# Binding a strand edge and a helix face on an ATP-binding protein

An exposed β-strand edge beside a helix poses a double chemical problem. A binder must satisfy backbone hydrogen bonds in a fixed geometry while fitting its side chains to a surface that mixes oily and charged groups. Here the target was an ATP-binding protein, possibly a single domain of it, and the binder was a 64-residue miniprotein. All structures and binding outcomes below were computed, not measured.

Target sequence: MSGNNVNSIELRLPSRLGFEKIAMSTASSVAKLMGFAPDRVEDLKTAVAEACINAMEHGNKLDESLIVGVILSMDETSLEVKVLDTGTGPPSGVHAPDMDKKMHGEEASRGMGMFLIQSLVDEAEWVSAPLTGSYARLVIRLRKTED

Starting binder: PGFVDIFLKNPNGTEFALQLEVDEGTIEKLIKFAEELVEVLMNKPDSDEEIDELMKRIEEKYNQ

The binder's first strand paired with the target's strand from Asn7 to Arg12, and its first helix lay along the target's helix from Phe19 to Leu33. Each mutant was compared with the working design, the best so far. All mutations were in the binder.

## The paired strand and the helices

The first mutant put leucine in place of Ile6, methionine in place of Leu8 and arginine in place of Asn10 along the strand, with glutamine in place of Glu35 in the helix. It was predicted to be tolerated, without advantage, and the starting design stayed. Leu6 still touched target Leu11, and Gln35 kept the hydrogen bond to target Ser25. Arg10 added hydrogen bonds to target Asn5, while Met8 traded target Ile9 for Val6.

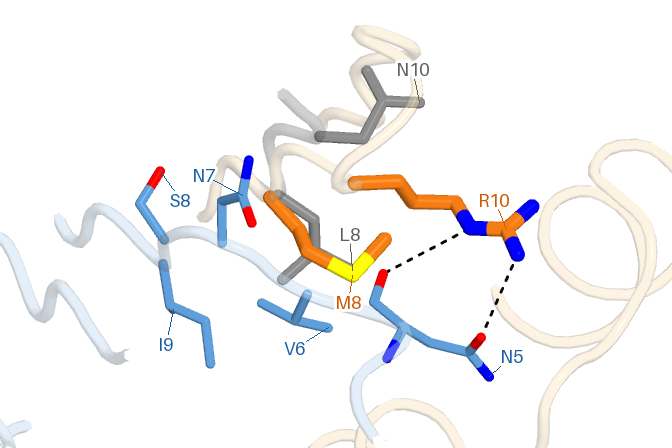
Arginine in place of Asn10 and methionine in place of Leu8 near target Asn5 to Ile9, with old side chains gray, new ones orange and target residues blue. Only one of the repeated predictions is pictured each time, with dashes for its possible hydrogen bonds; the text follows the consensus of the predictions, so the two can differ.

Leucine in place of Glu28 and glutamate in place of Asp48, one in each helix, gave a predicted loss. Neither position touched the target consistently before or after, so the contacts offered no explanation.

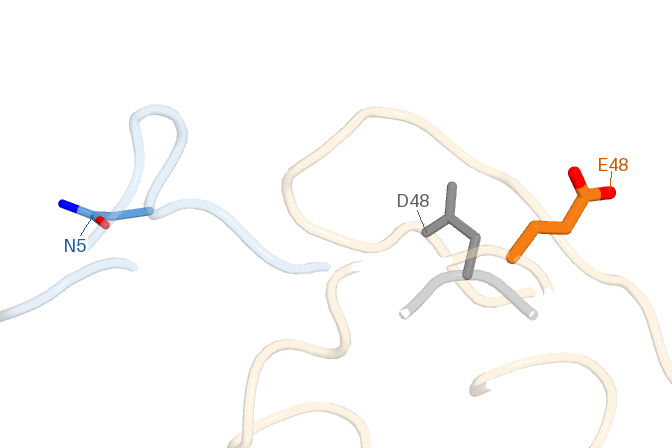
Glutamate in place of Asp48, with target Asn5.

With isoleucine in place of Val4 and arginine in place of Ile6, the predicted loss was large, and the binder could not be placed reliably. These strand residues had covered target Leu11, Leu13 and Phe19. Forcing a charge against Leu11 was a plausible cause, especially as leucine had been tolerated at position 6.

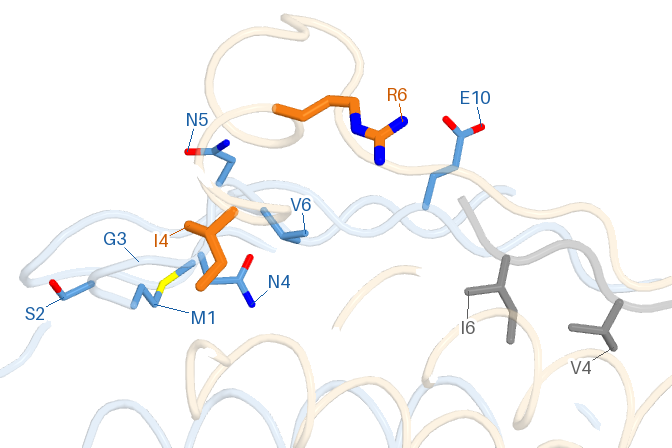
Isoleucine in place of Val4 and arginine in place of Ile6, laid onto the earlier pose, with target Met1 to Val6 and Glu10.

Glutamine in place of the terminal Pro1, with methionine in place of Leu30, valine in place of Ile31 and glutamine in place of Glu35 in the helix, left predicted binding about level. Met30 and Val31 preserved the contacts with target Ile22, and Val31 hydrogen-bonded to Ser25 through backbone as Gln35 lost its bond there. This patch seemed to accept several nonpolar shapes, but the mutations were not kept.

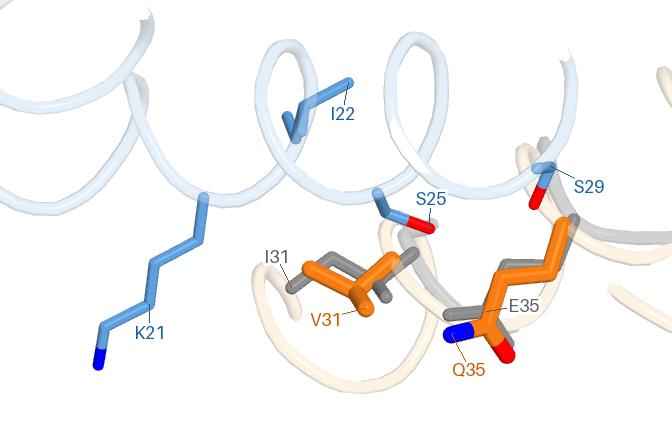
Valine in place of Ile31 and glutamine in place of Glu35, with target Lys21, Ile22, Ser25 and Ser29.

Tryptophan in place of the loop residue Glu24 and tyrosine in place of Glu35 made a much poorer predicted binder, with no dependable docking. The glutamates had supplied a salt bridge to target Arg16 and a hydrogen bond to Ser25. Bulky rings may have fitted these polar sites badly.

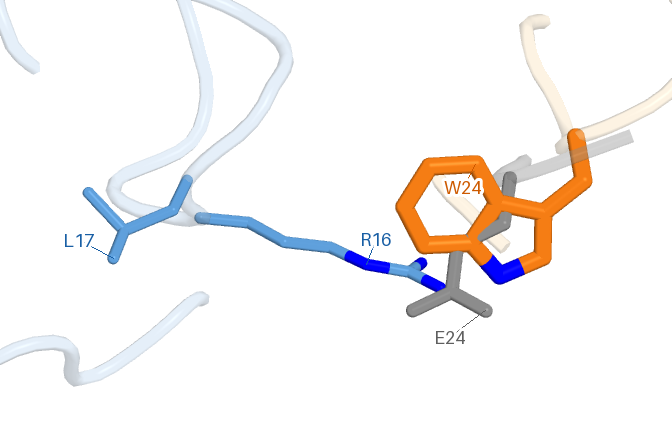
Tryptophan in place of Glu24, with target Arg16 and Leu17.

The next mutant carried tyrosine in place of Phe3, arginine in place of Lys9, glutamate in place of Ile31 and lysine in place of Pro45. The prediction hardly moved, and the working design stood. Arg9 preserved the backbone pairing with target Asn7 and Ser8, and Tyr3 stayed peripheral. Glu31 left target Ile22 and took over the Ser25 hydrogen bond from Glu35, while Lys45, in a loop, reached target Gly3.

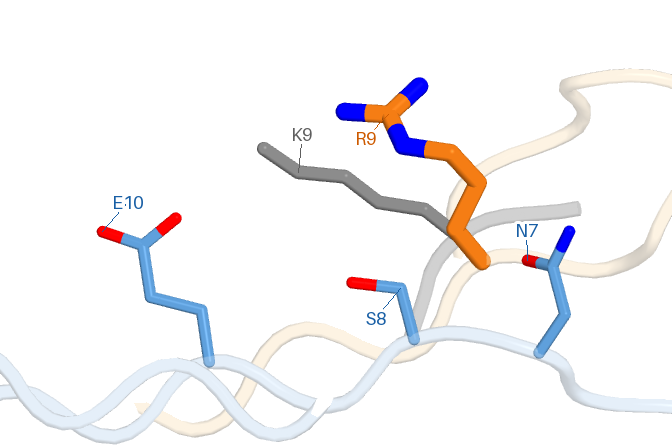
Arginine in place of Lys9, with target Asn7, Ser8 and Glu10.

## Side chains along the strand and the adjoining loop

Glutamate in place of Asp5, isoleucine in place of Leu8, histidine in place of Glu24 and valine in place of Ile51 were together predicted to be damaging. Glu5 gained a salt bridge to target Arg12, and Ile8 added target Val6, but His24 lost touch with Arg16. That broken charge pair may have outweighed the additions. Position 51, in the second helix, had only grazed the target.

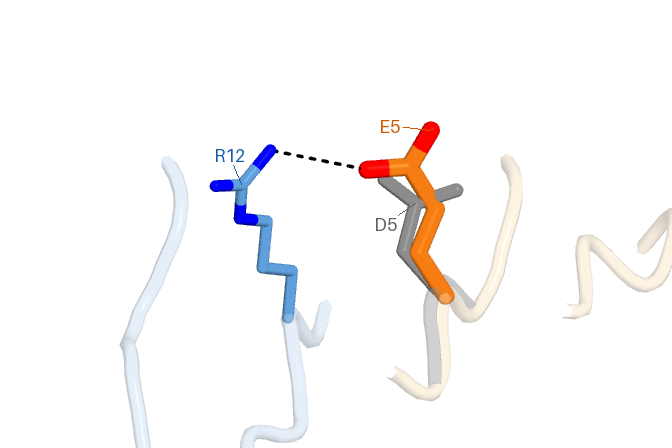
Glutamate in place of Asp5, with target Arg12.

Phenylalanine in place of Leu8, lysine in place of Asn10, serine in place of Ala17 and isoleucine in place of Val38 produced a predicted gain and became the working design. Phe8 spanned target Val6 and Ile9, where leucine had reached only Ile9, and Lys10 also leaned on Val6. From the helix, Ile38 kept target Ser29 and exchanged Val30 for Ile9 and Thr26. Ser17, on the second strand, made no lasting contact. Fuller packing between the target's strand and helix was a likely explanation, though no mutation was tested alone.

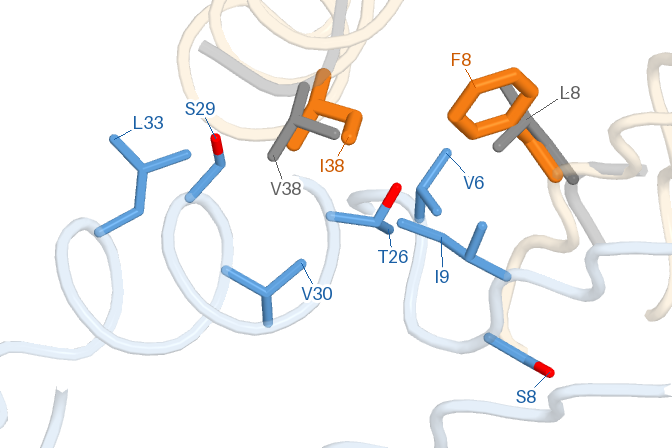
Isoleucine in place of Val38 and phenylalanine in place of Leu8, with target Val6, Ile9, Thr26, Ser29 and Val30.

In the loop, alanine in place of Asp23 and aspartate in place of Glu24 gave a poorer predicted binder. Asp24 formed a salt bridge with target Arg16, which Glu24 only brushed in the new working design. However, position 23 lost its faint contact with target Phe19, and binder Met42 left target Val30. Asp23 may also have supported the loop's shape.

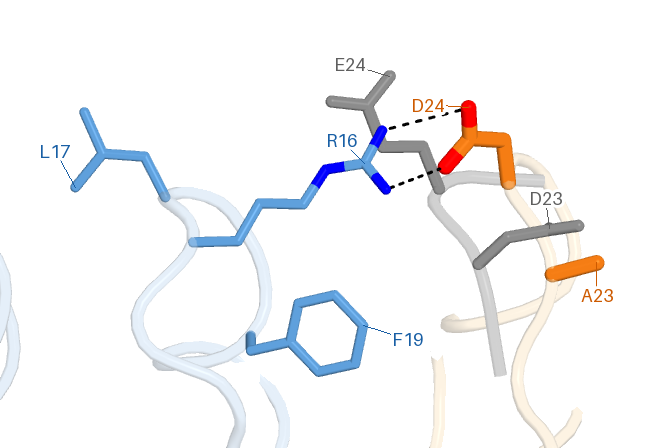
Aspartate in place of Glu24 and alanine in place of Asp23, with target Arg16, Leu17 and Phe19.

Valine in place of Asp5, leucine in place of Lys9, isoleucine in place of Val22 and leucine in place of Glu35 brought a steep predicted loss and left the binding mode uncertain. Asp5 and Lys9 had paired with the target's strand, Val22 had met target Phe19, and Glu35 had bonded to Ser25. Stripping three charges from polar surroundings may have been costly.

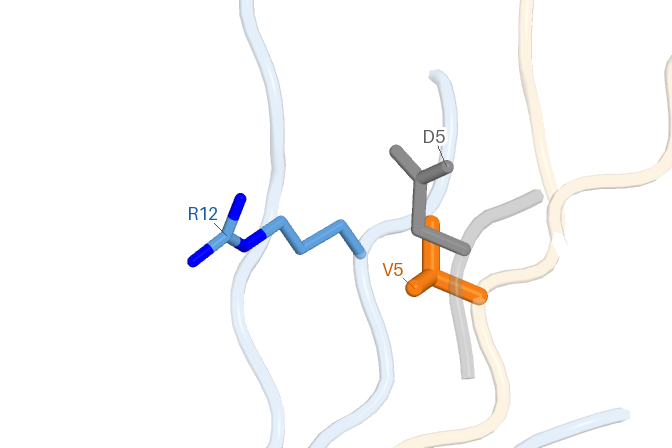
Valine in place of Asp5, laid onto the earlier pose, with target Arg12.

Methionine in place of Phe8 and leucine in place of Val22, on the second strand, were predicted to be very damaging. Met8 held target Ile9, but both it and binder Lys10 lost Val6. Leu22 kept target Phe19 and added Pro14. Either the missing ring or the altered shape at position 22 could have shifted the fit.

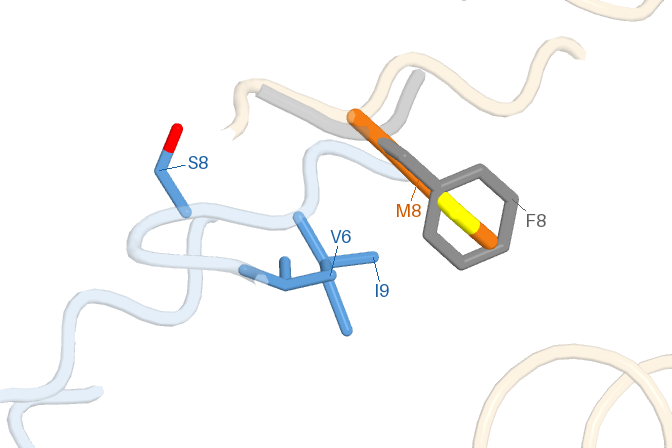
Methionine in place of Phe8, with target Val6, Ser8 and Ile9.

Arginine in place of Phe7 and glutamine in place of Glu35 were predicted to be neutral and were not adopted. The ring had lain across target Glu10 and Arg12. Arg7 instead formed a salt bridge with Glu10, and binder Asp5 formed one with Arg12. Backbone pairing and the Ser25 bond survived, so charge pairing apparently substituted for ring packing.

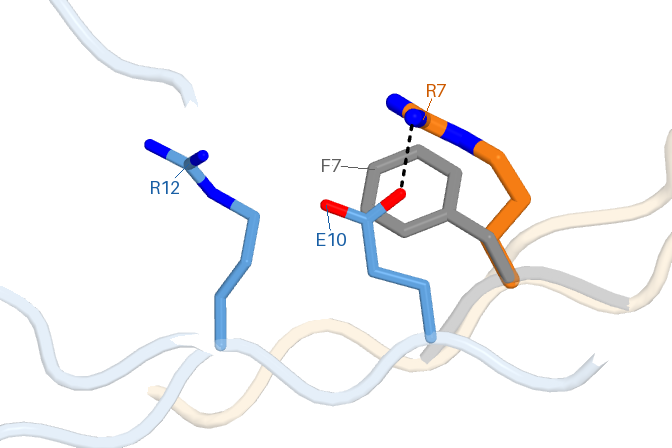
Arginine in place of Phe7, with target Glu10 and Arg12.

## Where the helix meets the strand

Valine in place of Ile38, asparagine in place of Glu39, lysine in place of Leu41 and glutamate in place of Asn43, all in the first helix, made a far poorer predicted binder. Val38 no longer reached target Ile9 or Thr26, and Asn39 drew back from Leu33. Lys41 moved from target Val6 to Ile9, and binder Lys9 lost its backbone bonds to Asn7 and Ser8. A charge in this oily seam may have pried the strands apart.

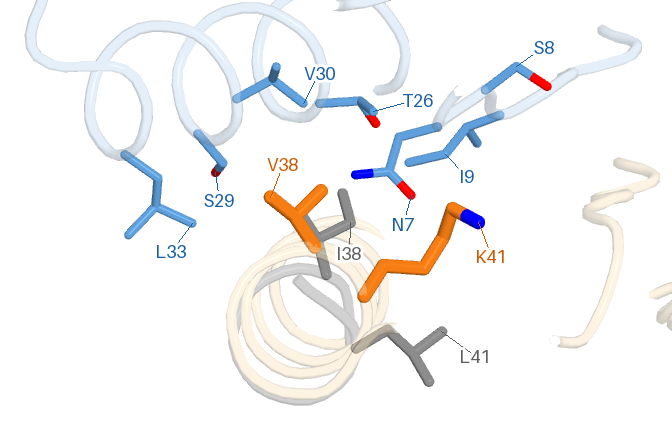
Valine in place of Ile38 and lysine in place of Leu41, with target Asn7 to Ile9, Thr26, Ser29, Val30 and Leu33.

Histidine in place of Asp5, tryptophan in place of Phe8, histidine in place of Leu41 and alanine in place of Met42 caused a large predicted loss, with no trustworthy placement. Phe8 and Leu41 had enclosed target Val6, while Met42 had covered Val30, Leu33 and Met74. Alanine could hardly fill that space, and the new rings may have crowded the seam.

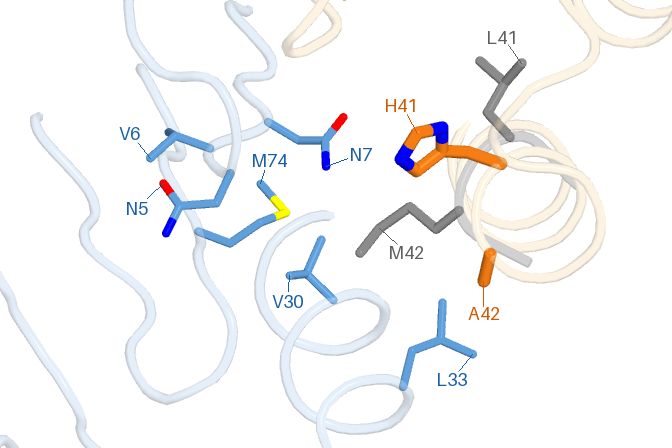
Alanine in place of Met42 and histidine in place of Leu41, with target Val6, Val30, Leu33 and Met74.

Histidine in place of Pro11, tryptophan in place of Ile31, threonine in place of Glu35 and methionine in place of Leu41 were predicted to be strongly damaging. His11, just past the strand, gained a backbone bond to target Asn5, which proline cannot donate. Yet positions 31 and 35 both lost target Ser25, and Met41 and Lys10 loosened from Val6, suggesting a poorer fit along the helix.

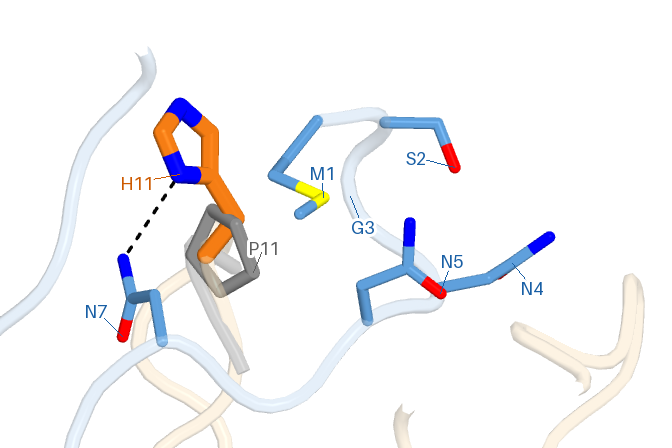
Histidine in place of Pro11, with target Gly3, Asn5 and Asn7.

## The polar rim

Arginine in place of Lys9 and aspartate in place of Glu24 were predicted to be advantageous, and this mutant became the working design. Arg9 kept its backbone pairing and added a salt bridge to target Glu10, despite lying near the like-charged Arg12. Asp24 paired with target Arg16. Both mutations had appeared separately in mutants that brought no gain, so their value probably depended on the accompanying residues.

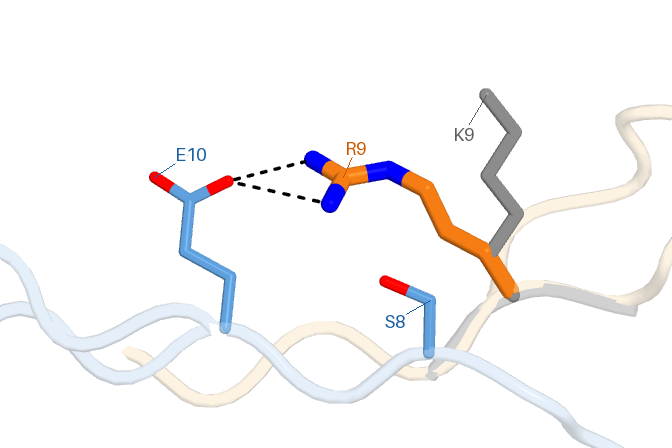
Arginine in place of Lys9, with target Ser8 and Glu10.

Tyrosine in place of Phe7, asparagine in place of Arg9, lysine in place of Glu35 and isoleucine in place of Leu41 led to a predicted loss. Tyr7 added a hydrogen bond to target Arg12, and Ile41 still met Val6. However, Asn9 gave up the Glu10 salt bridge, Lys35 lacked the Ser25 bond, and binder Ile38 slipped off target Ile9. Together these losses probably outweighed the new bond.

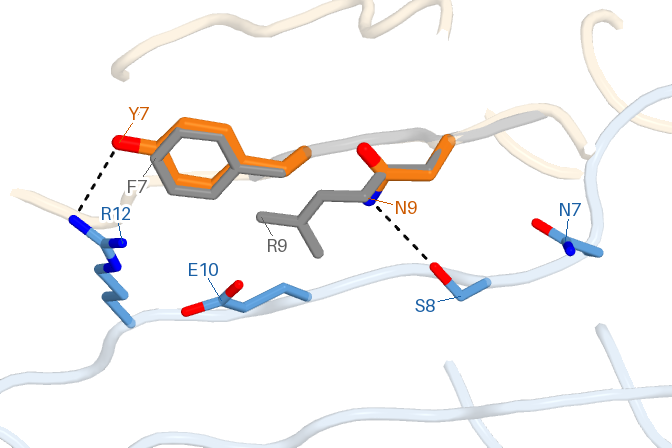
Tyrosine in place of Phe7 and asparagine in place of Arg9, with target Asn7, Ser8, Glu10 and Arg12.

## The whole interface

The best design carried Phe8, Arg9, Lys10, Ser17, Asp24 and Ile38. It was a far better predicted binder than the start, with a confidently modelled interface.

Final binder: PGFVDIFFRKPNGTEFSLQLEVDDGTIEKLIKFAEELIEVLMNKPDSDEEIDELMKRIEEKYNQ

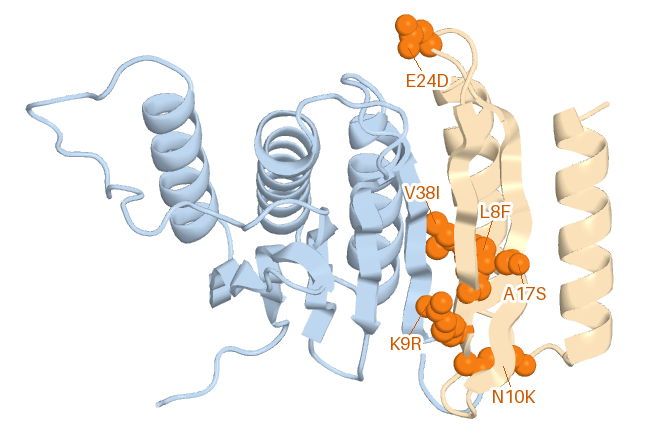
The final complex, with the target pale blue, the binder pale orange and side chains that differ from the start as orange spheres.

The predictions favored a binder strand paired through positions 5, 7 and 9, with aliphatic residues at 4 and 6 against target Leu13 and Leu11. They favored filling the seam around target Val6, Ile9 and Val30 with Phe8, Ile38, Leu41 and Met42, and covering Phe19 and Ile22 with Val22, Ile27, Leu30 and Ile31. At the rim, they favored arginine at 9 for target Glu10, aspartate at 24 for Arg16, and glutamate or glutamine at 35 for Ser25.

Because mutations came in groups, the warnings remained inferences. The predictions argued against charges at 6 or 41, a small residue at 42, tryptophan at 8, 24 or 31, and the wholesale replacement of polar rim residues with oily ones.